A methionine, flanked by a leucine and a glycine, marks one side of the binding site on proteasome assembly chaperone 3 from Chlamydomonadales. The rest is mostly β-strands and their neighboring loops, and the binder is a 92-residue miniprotein. All structures and outcomes here are computed, and no experiment backs them.

The target sequence is MDLSLGFPVKTKLYSRSICGTPTDFSFSAYDDHLLLIITQLGTSGTVIAASTDTAFNSSTPTYSTSVLMGKRDEPLLTICARRIMEAAGQAGCMRPMIICLGLRSHTPDALREVCTAVGEDNLWS

The starting binder is SNEIRVPPHVRLGGRLVLLPYIPEDEPITDEEFERLRQEVARELGRPVILVPIPLSRFHVSRPLGPEAYRGADVDPERAQEVAQRIWRRIKQ

Co-folded model of the target and the binder:
């Protein structure tokens, strides 16, 4: 499960199966941003920036995503990133997040399982 | 400034994860990024995952002191120096 390796950054590391394929998860909490790496290939894959925008007098947040590096023509990736950011926001974590998605195939089933796994793992606490 | 920062790293699946903070006035392309990853991995002698962090949207809160790097299996000063030198070469 998680490794506490004496790194200067609080990090949770583990693996679980996504659609039958072993998948590595790394979640790191920096002072002013979060990093989530989900990879089957040992690369960063597509790197997506996600942030929460809350208007001054609104309790309804909006979520922005943009691809920093990688596949820019796969809308399922940004949908997955948005769902991950929403889960963090619902848990009260409002720091912007860098999400790296490096699956062998970004099928709807695989991305759905990723979102479910992130929600079940409660990484934000 | 033509300077990147490589804050504390983690390990994932046997790979060293490095987070270069990319200055807003020198954006990196996908091709330049892959070249940076390959050359840094070659010089450090281990596989590397690079995660680019745009400095304009995400801030390193402050430079971390040397104690923040204690326990890293690669000298953070060396990782920073290698990444910075290769970055300058790519952006020439």
């Amino acid at each position: 499960m998680d490794l506490s390796l004496g790194f200067p950054v609080k990090t949770k590391l583990y693996s679980r199966s996504i659609c039958g394929t072993p998948t590595d998860f790394s979640f790191s909490a920096y002072d002013d941003h979060l990093l989530l790496i989900i990879t089957q290939l040992g690369t960063s894959g597509t790197v997506i920036a996600a942030s929460t925008d809350t208007a001054f007098n609104s309790s309804t947040p909006t979520y922005s995503t943009s691809v920093l590096m990688g596949k820019r023509d796969e809308p399922l990736l940004t949908i997955c990133a948005r769902r991950i950011m929403e889960a963090a926001g619902q848990a009260g974590c409002m720091r912007p997040m860098i999400i790296c998605l490096g699956l062998r195939s970004h099928t709807p089933d695989a991305l759905r399982e990723v979102c479910t796994a992130v929600g079940e793992d409660n990484l934000w606490s | 400034s033509n300077e990147i920062r490589v804050p504390p790293h983690v390990r994932l699946g046997g790979r060293l994860v490095l987070l270069p903070y990319i200055p807003e006035d020198e954006p990196i392309t996908d091709e330049e990024f892959e070249r940076l990853r390959q050359e840094v991995a070659r010089e450090l002698g281990r596989p590397v995952i690079l995660v680019p962090i745009p400095l304009s949207r995400f801030h390193v809160s402050r430079p971390l002191g040397p104690e923040a790097y204690r326990g890293a299996d690669v000298d953070p000063e060396r990782a920073q120096e290698v990444a910075q030198r290769i970055w300058r070469r790519i952006k020439q």

Edits always change the binder. Each design is made from, and compared with, the current lead, which at first is the starting binder.

Leu50→Asn would impair predicted recognition of the target: true? True. Leu50, in the binder's third strand, makes a backbone hydrogen bond to the target's Ser44, whereas Asn50 loses it and only grazes the target's Val47. Asparagine is a relatively poor strand former, so it may disturb the backbone that makes this bond.

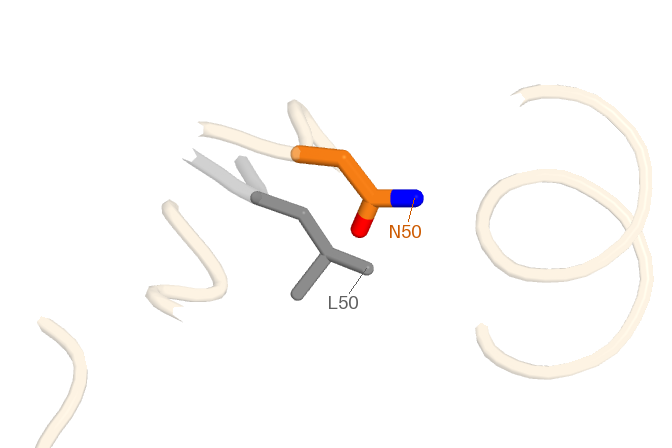
Leu50→Asn, with the old side chain gray and the new one orange; target residues, blue in these close-ups, are too distant to appear here. Only one of the repeated predictions is pictured each time, with dashes for its possible hydrogen bonds; the text counts only contacts that most of the models share.

Is Leu12→Gln + Ile28→Ser + Ile49→Pro predicted to improve on the current lead? No, it is a large step backward, with no reliable placement on the target. Leu12 had rested against the target's Asp24, Ser26 and Ile37, and Ile49 against its Gly42, Thr43 and Ser44, while Ile28 hardly reached the interface. Glutamine makes a greasy contact polar and proline interrupts a strand, so either could be responsible.

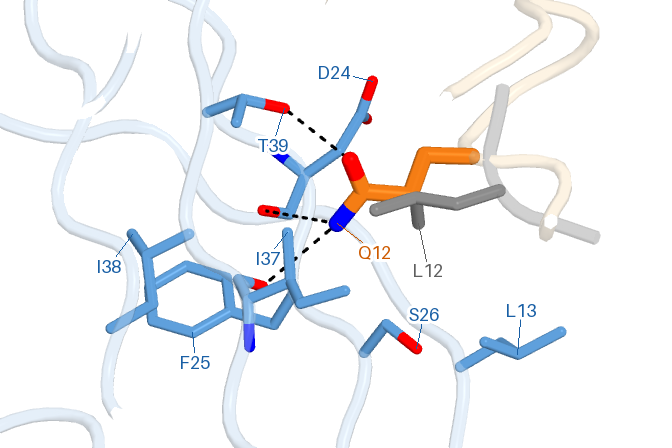
Leu12→Gln beside the target's Asp24, Ser26 and Ile37.

Is Phe33→Trp + Pro54→Arg + Ala68→Val a better, worse or equivalent binder in prediction? Worse. Trp33 still leans on the target's Met69, but Arg54 gives up the proline's packing against the target's Leu68, and Val68 loses the alanine's contact with its Pro8. The binder's Arg15 also trades a hydrogen bond to the target's Gly42 for a salt bridge with its Asp24. Lost packing may outweigh the gains.

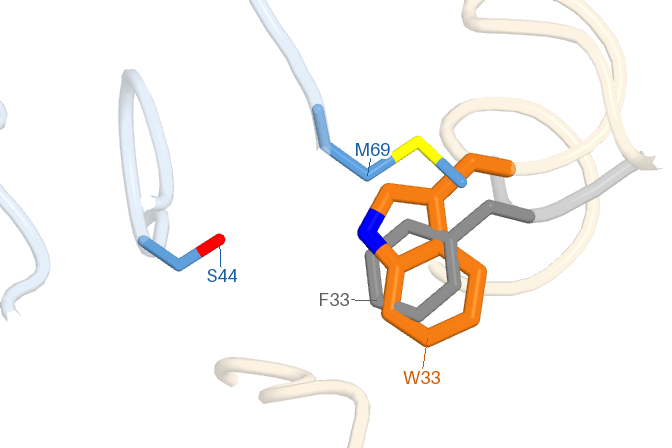
Phe33→Trp near the target's Met69 and Ser44.

Is Arg15→Tyr + Leu19→Val expected to harm or help the complex? It harms it, and the binder shifts position. Tyr15 still lies against the target's Gly42 but lacks the arginine's hydrogen bond to that backbone. The shorter Val19 only skims the target's Tyr30 and Leu35, where leucine had nestled. Both edits loosen the second strand's contacts, a plausible cause.

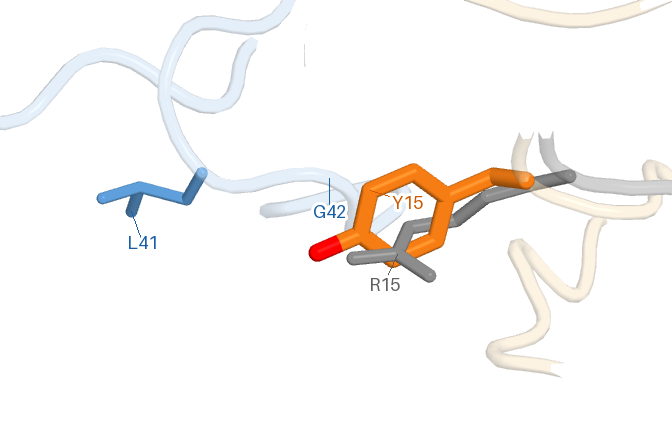
Arg15→Tyr next to the target's Leu41 and Gly42.

How would Ile49→Lys + Tyr69→Met change modelled engagement with the target? It weakens it greatly, leaving no dependable complex. The binder's Tyr69 had no lasting target contact, so suspicion falls on position 49, where a flexible, charged lysine replaces a compact isoleucine against the target's uncharged Gly42 to Ser44 loop.

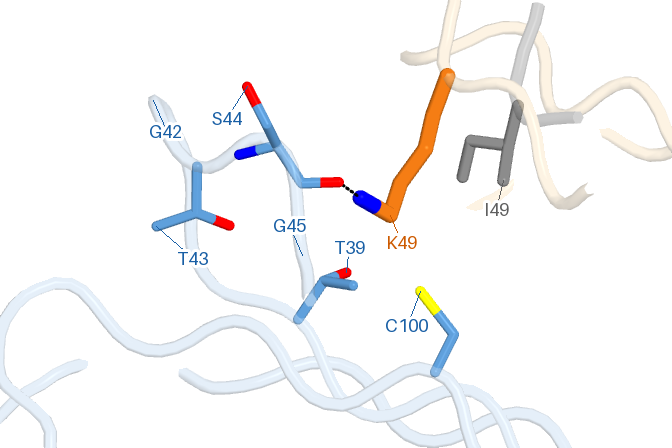
Ile49→Lys by the target's Gly42, Thr43 and Ser44.

How does His9→Asn + Leu12→Asn + Ile53→Thr compare with the current lead? It is predicted to underperform badly, with no trustworthy binding position. His9 and Ile53 had only brushed the target's Phe7 and Ile98, respectively. Leu12 had the firmest contacts, and a polar amide is again a likely poor partner for the target's Ile37, though the edits cannot be separated.

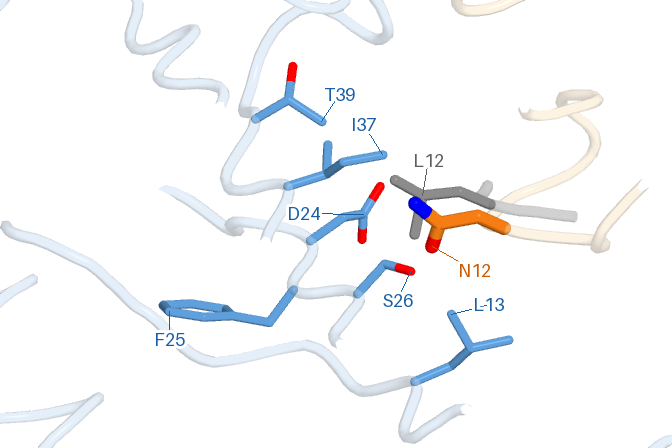
Leu12→Asn, overlaid on the earlier design's pose, near the target's Asp24, Ser26 and Ile37.

Would Asp30→Trp + His59→Tyr + Ala68→Trp impair predicted recognition? Yes, severely: the binder finds no convincing place to sit. Asp30, on the first helix, had touched the target's Met69 and formed a salt bridge with its Arg72, which tryptophan cannot do. His59 had made only glancing contacts, and a bulky Trp68 may crowd the target's Pro8, where alanine fitted.

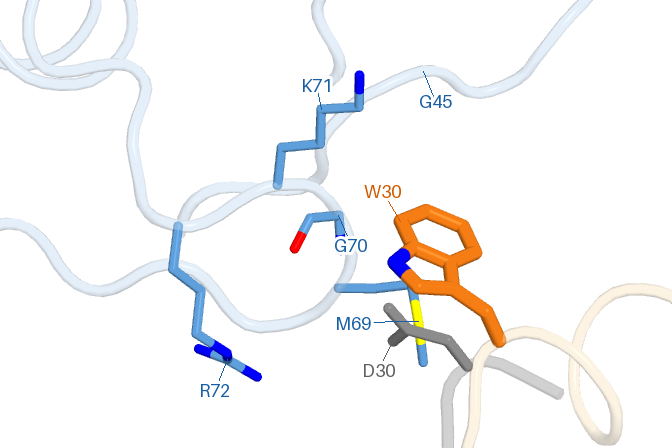
Asp30→Trp near the target's Met69, Gly70 and Arg72.

Is Val10→Gln + Pro52→Ser + Phe58→Met an improvement in prediction? No, it falls far behind and yields no credible complex. Val10 had met the target's Phe7 and Thr11, Pro52 its Val47 and Met69, and Phe58 its His33, Ala49, Pro96 and Ile98. Two nonpolar residues turn polar and an aromatic ring disappears, which probably erodes packing across the site.

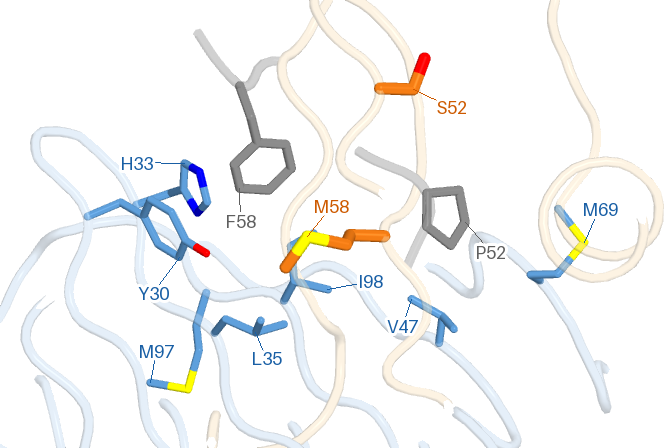
Phe58→Met + Pro52→Ser, overlaid on the earlier design's pose, with the target's His33, Val47, Met69 and Ile98.

Does Leu19→Tyr + Tyr21→Ile + His59→Tyr make a better, worse or equivalent predicted binder? A much worse one, whose position is uncertain. Leu19 had fitted against the target's Tyr30 and Leu35, and Tyr21 against its His33. With both valine and tyrosine at position 19 appearing in poorer designs, leucine may be the size that fits, although neither edit comes alone.

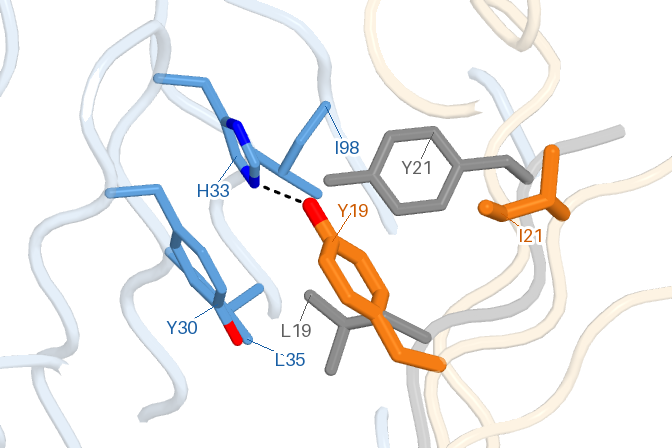
Leu19→Tyr + Tyr21→Ile beside the target's Tyr30, His33 and Leu35.

Is Pro20→Ala + His59→Arg + Tyr69→Arg harmful or helpful to the modelled complex? Helpful, and this design becomes the current lead. Positions 20 and 69 have no lasting target contact before or after, and Arg59, like the histidine, only grazes the target's Asp32 and His33. The binder's Ser61 gains a contact while its Ala68 loses one. A positive charge near the target's Asp31 and Asp32 could help, but the contacts do not explain the gain.

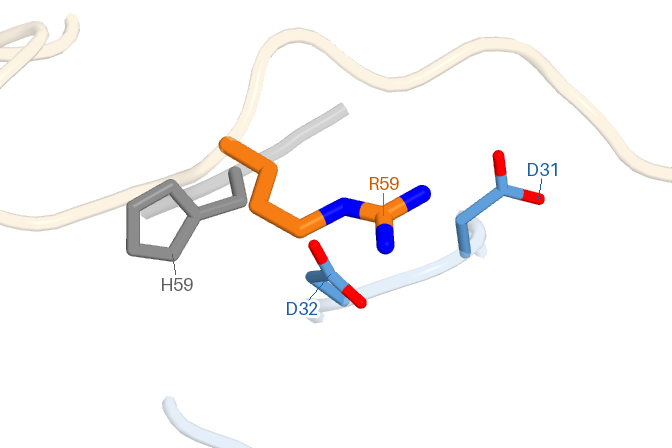
His59→Arg near the target's Asp31 and Asp32.

What would Tyr21→Thr + Asp30→Phe + Pro52→Trp do to predicted engagement? It weakens it sharply, and no reliable arrangement emerges. Tyr21 now contributes little direct contact, but Asp30 had been hydrogen bonding to the backbone of the target's Gly70 as well as pairing with its Arg72. Phenylalanine can make neither bond, and tryptophan may be too large for the proline's place against the target's Val47 and Met69.

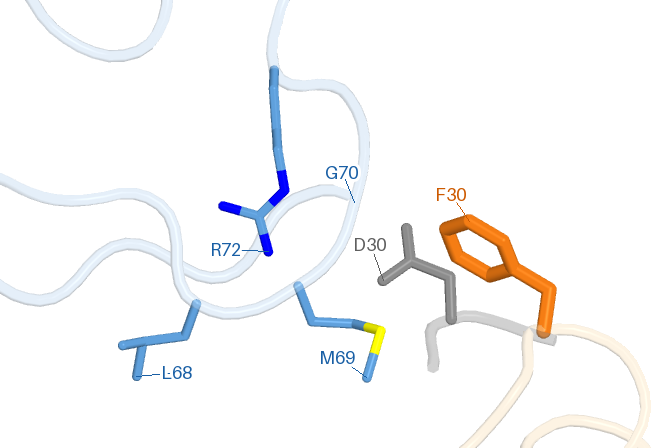
Asp30→Phe by the target's Met69, Gly70 and Arg72.

How does Tyr21→Phe + Ile49→Phe + Val51→Ile measure up to the current lead? It is expected to do far worse, with no dependable fit. Position 21 merely loses a hydroxyl, but two third-strand residues grow: Ile49, against the target's Gly42 to Ser44 loop, and Val51, against its Cys100. There may be little spare room at these positions.

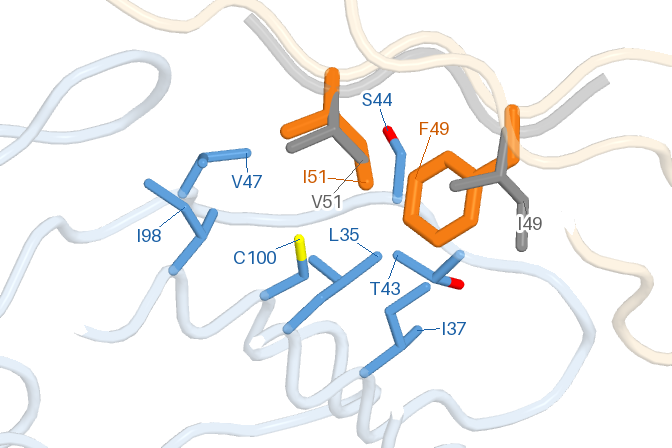
Val51→Ile + Ile49→Phe among the target's Ile37, Thr43, Ser44 and Cys100.

Pro7→Gln would impair predicted recognition: true? Not true; recognition improves, and the edit joins the current lead. Pro7 had no persistent target contact, and Gln7 only brushes the target's Tyr30, too little to explain the result. Removing proline may let the first strand settle more comfortably.

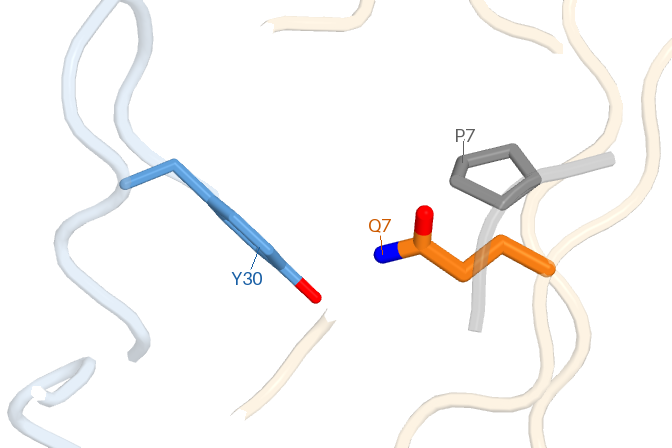
Pro7→Gln near the target's Tyr30.

Is Ile53→Val predicted to be an improvement? No, it is roughly equal, so isoleucine stays. Ile53 skims the target's His33 and Ile98, while Val53 sits more firmly on that Ile98 and the binder's Arg59 gains contact with the target's Asp32. Either branched, nonpolar side chain seems adequate.

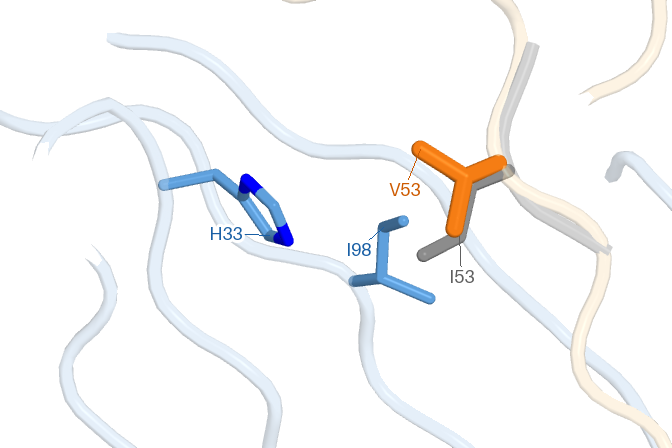
Ile53→Val beside the target's His33 and Ile98.

Is Tyr21→Trp a better, worse or equivalent binder in the model? Equivalent, and it is not kept. Tyrosine's faint contact with the target's His33 disappears, as does the packing of the binder's Leu19 on the target's Tyr30. Neither contact appears essential in this design.

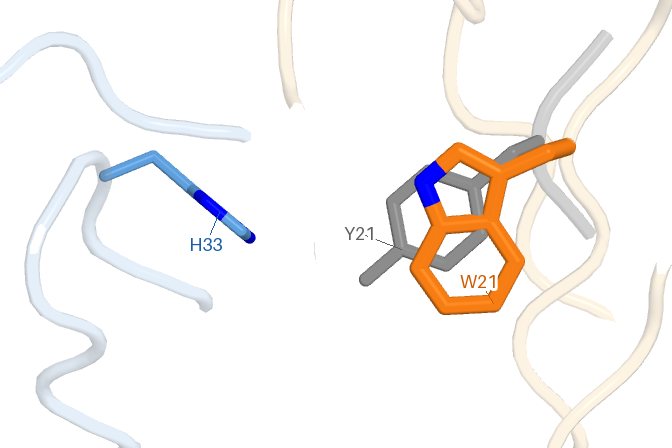
Tyr21→Trp near the target's His33.

Is Leu50→Gly + Phe58→Tyr expected to harm or help? It helps, and both edits enter the current lead. Gly50 keeps the backbone hydrogen bond to the target's Ser44, so that bond needs no leucine side chain. Tyr58 preserves the ring's packing on the target's His33, Pro96 and Ile98. Nearby, the binder's Tyr21 gains a hydrogen bond to that His33 and its Ile53 settles onto that Ile98, while its Arg57 loses a bond to the target's Ser66. A snugger patch may explain the gain, but neither edit can be credited alone.

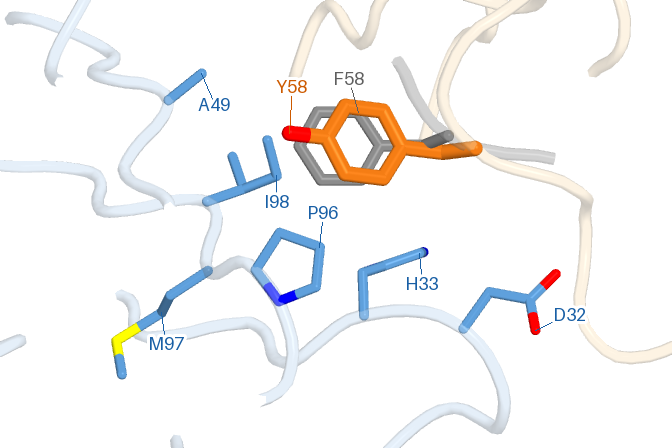
Phe58→Tyr among the target's His33, Pro96 and Ile98.

How would Gly50→Leu + Leu64→Ile + Val82→Ile change predicted engagement? It strengthens it, and this design becomes the current lead. The restored Leu50 keeps its backbone bond, and position 82 still has no lasting target contact. Where Leu64 only grazed the target's Pro8, Ile64 packs against its Pro8 and Lys10 and makes backbone hydrogen bonds with its Val9 and Thr11. The binder shifts: its Arg57 gains a salt bridge with the target's Asp32, its Arg59 reaches the target's Phe7, and its His9 leaves the target's Tyr30 and Leu35. Isoleucine favors strands and may promote the new pairing, though it is not tested alone.

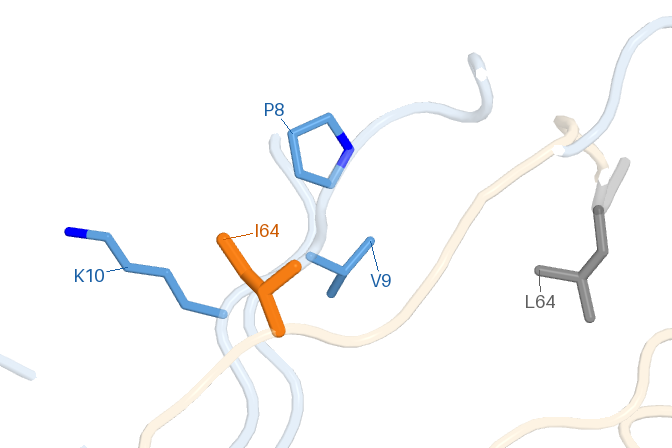
Leu64→Ile, with the old binder overlaid on the new pose, beside the target's Pro8, Val9 and Lys10.

How does Leu12→Phe + Val51→Leu + Glu67→Lys compare with the current lead? It is predicted to underperform by a wide margin and is dropped. Phe12 additionally reaches the target's Phe25 and Thr39, and Leu51 its Leu35 and Ile37, while Lys67 loses the glutamate's contact with its Leu13. The binder shifts, and the hydrogen bonds from its Leu50 to the target's Ser44 and its Arg57 to the target's Asp32 backbone break. The larger side chains may gain contact by wedging the binder out of register.

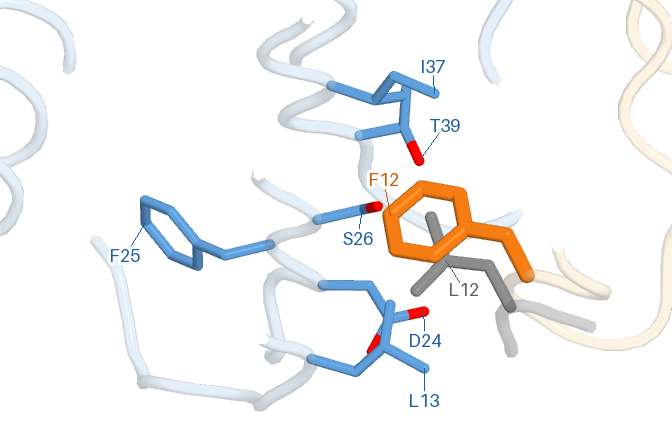
Leu12→Phe near the target's Asp24, Phe25, Ser26, Ile37 and Thr39.

The best design overall carries Pro7→Gln + Pro20→Ala + Phe58→Tyr + His59→Arg + Leu64→Ile + Tyr69→Arg + Val82→Ile. Its predicted interface is confident and far better than the starting binder's.

Its sequence is SNEIRVQPHVRLGGRLVLLAYIPEDEPITDEEFERLRQEVARELGRPVILVPIPLSRYRVSRPIGPEARRGADVDPERAQEIAQRIWRRIKQ

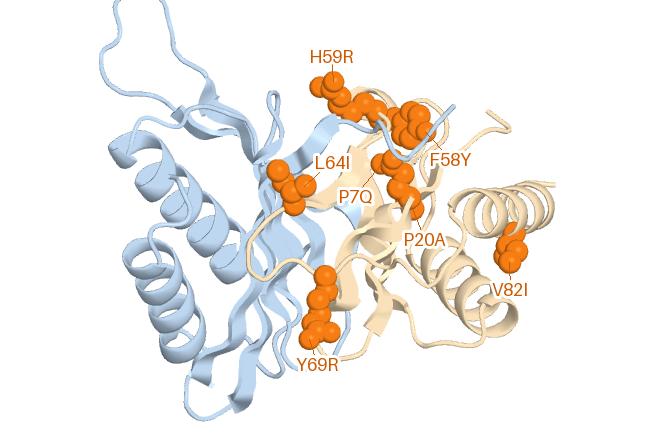
The final complex, with the target pale blue, the binder pale orange and side chains that differ from the start as orange spheres.

The predictions favor a binder that grips this target's backbone. Binder residues 60, 62 and 64 pair with the target's Phe7, Val9 and Thr11, with a strand-forming isoleucine at 64. The binder's position 50 bonds to the target's Ser44, which leucine and glycine both allow and asparagine does not.

They also favor modest nonpolar side chains in the middle of the binder's interface: Leu12 on the target's Ile37, Leu19 on its Leu35, Ile49 on its Gly42 to Ser44 loop, Val51 on its Cys100, and Pro52 on its Val47 and Met69. Around these, the binder's Phe33 also meets that Met69, its Asp30 pairs with the target's Arg72, its Arg57 and Arg59 pair with the target's Asp32 and Asp31, and its Arg15 bonds to the target's Gly42 backbone.

What the predictions disfavor is added bulk or polarity at binder positions 12, 19, 49, 51 and 52, proline at 49, and an aromatic in place of Asp30. These warnings come from combined edits, so each is an inference, but together they suggest that keeping the backbone aligned matters more than adding contact.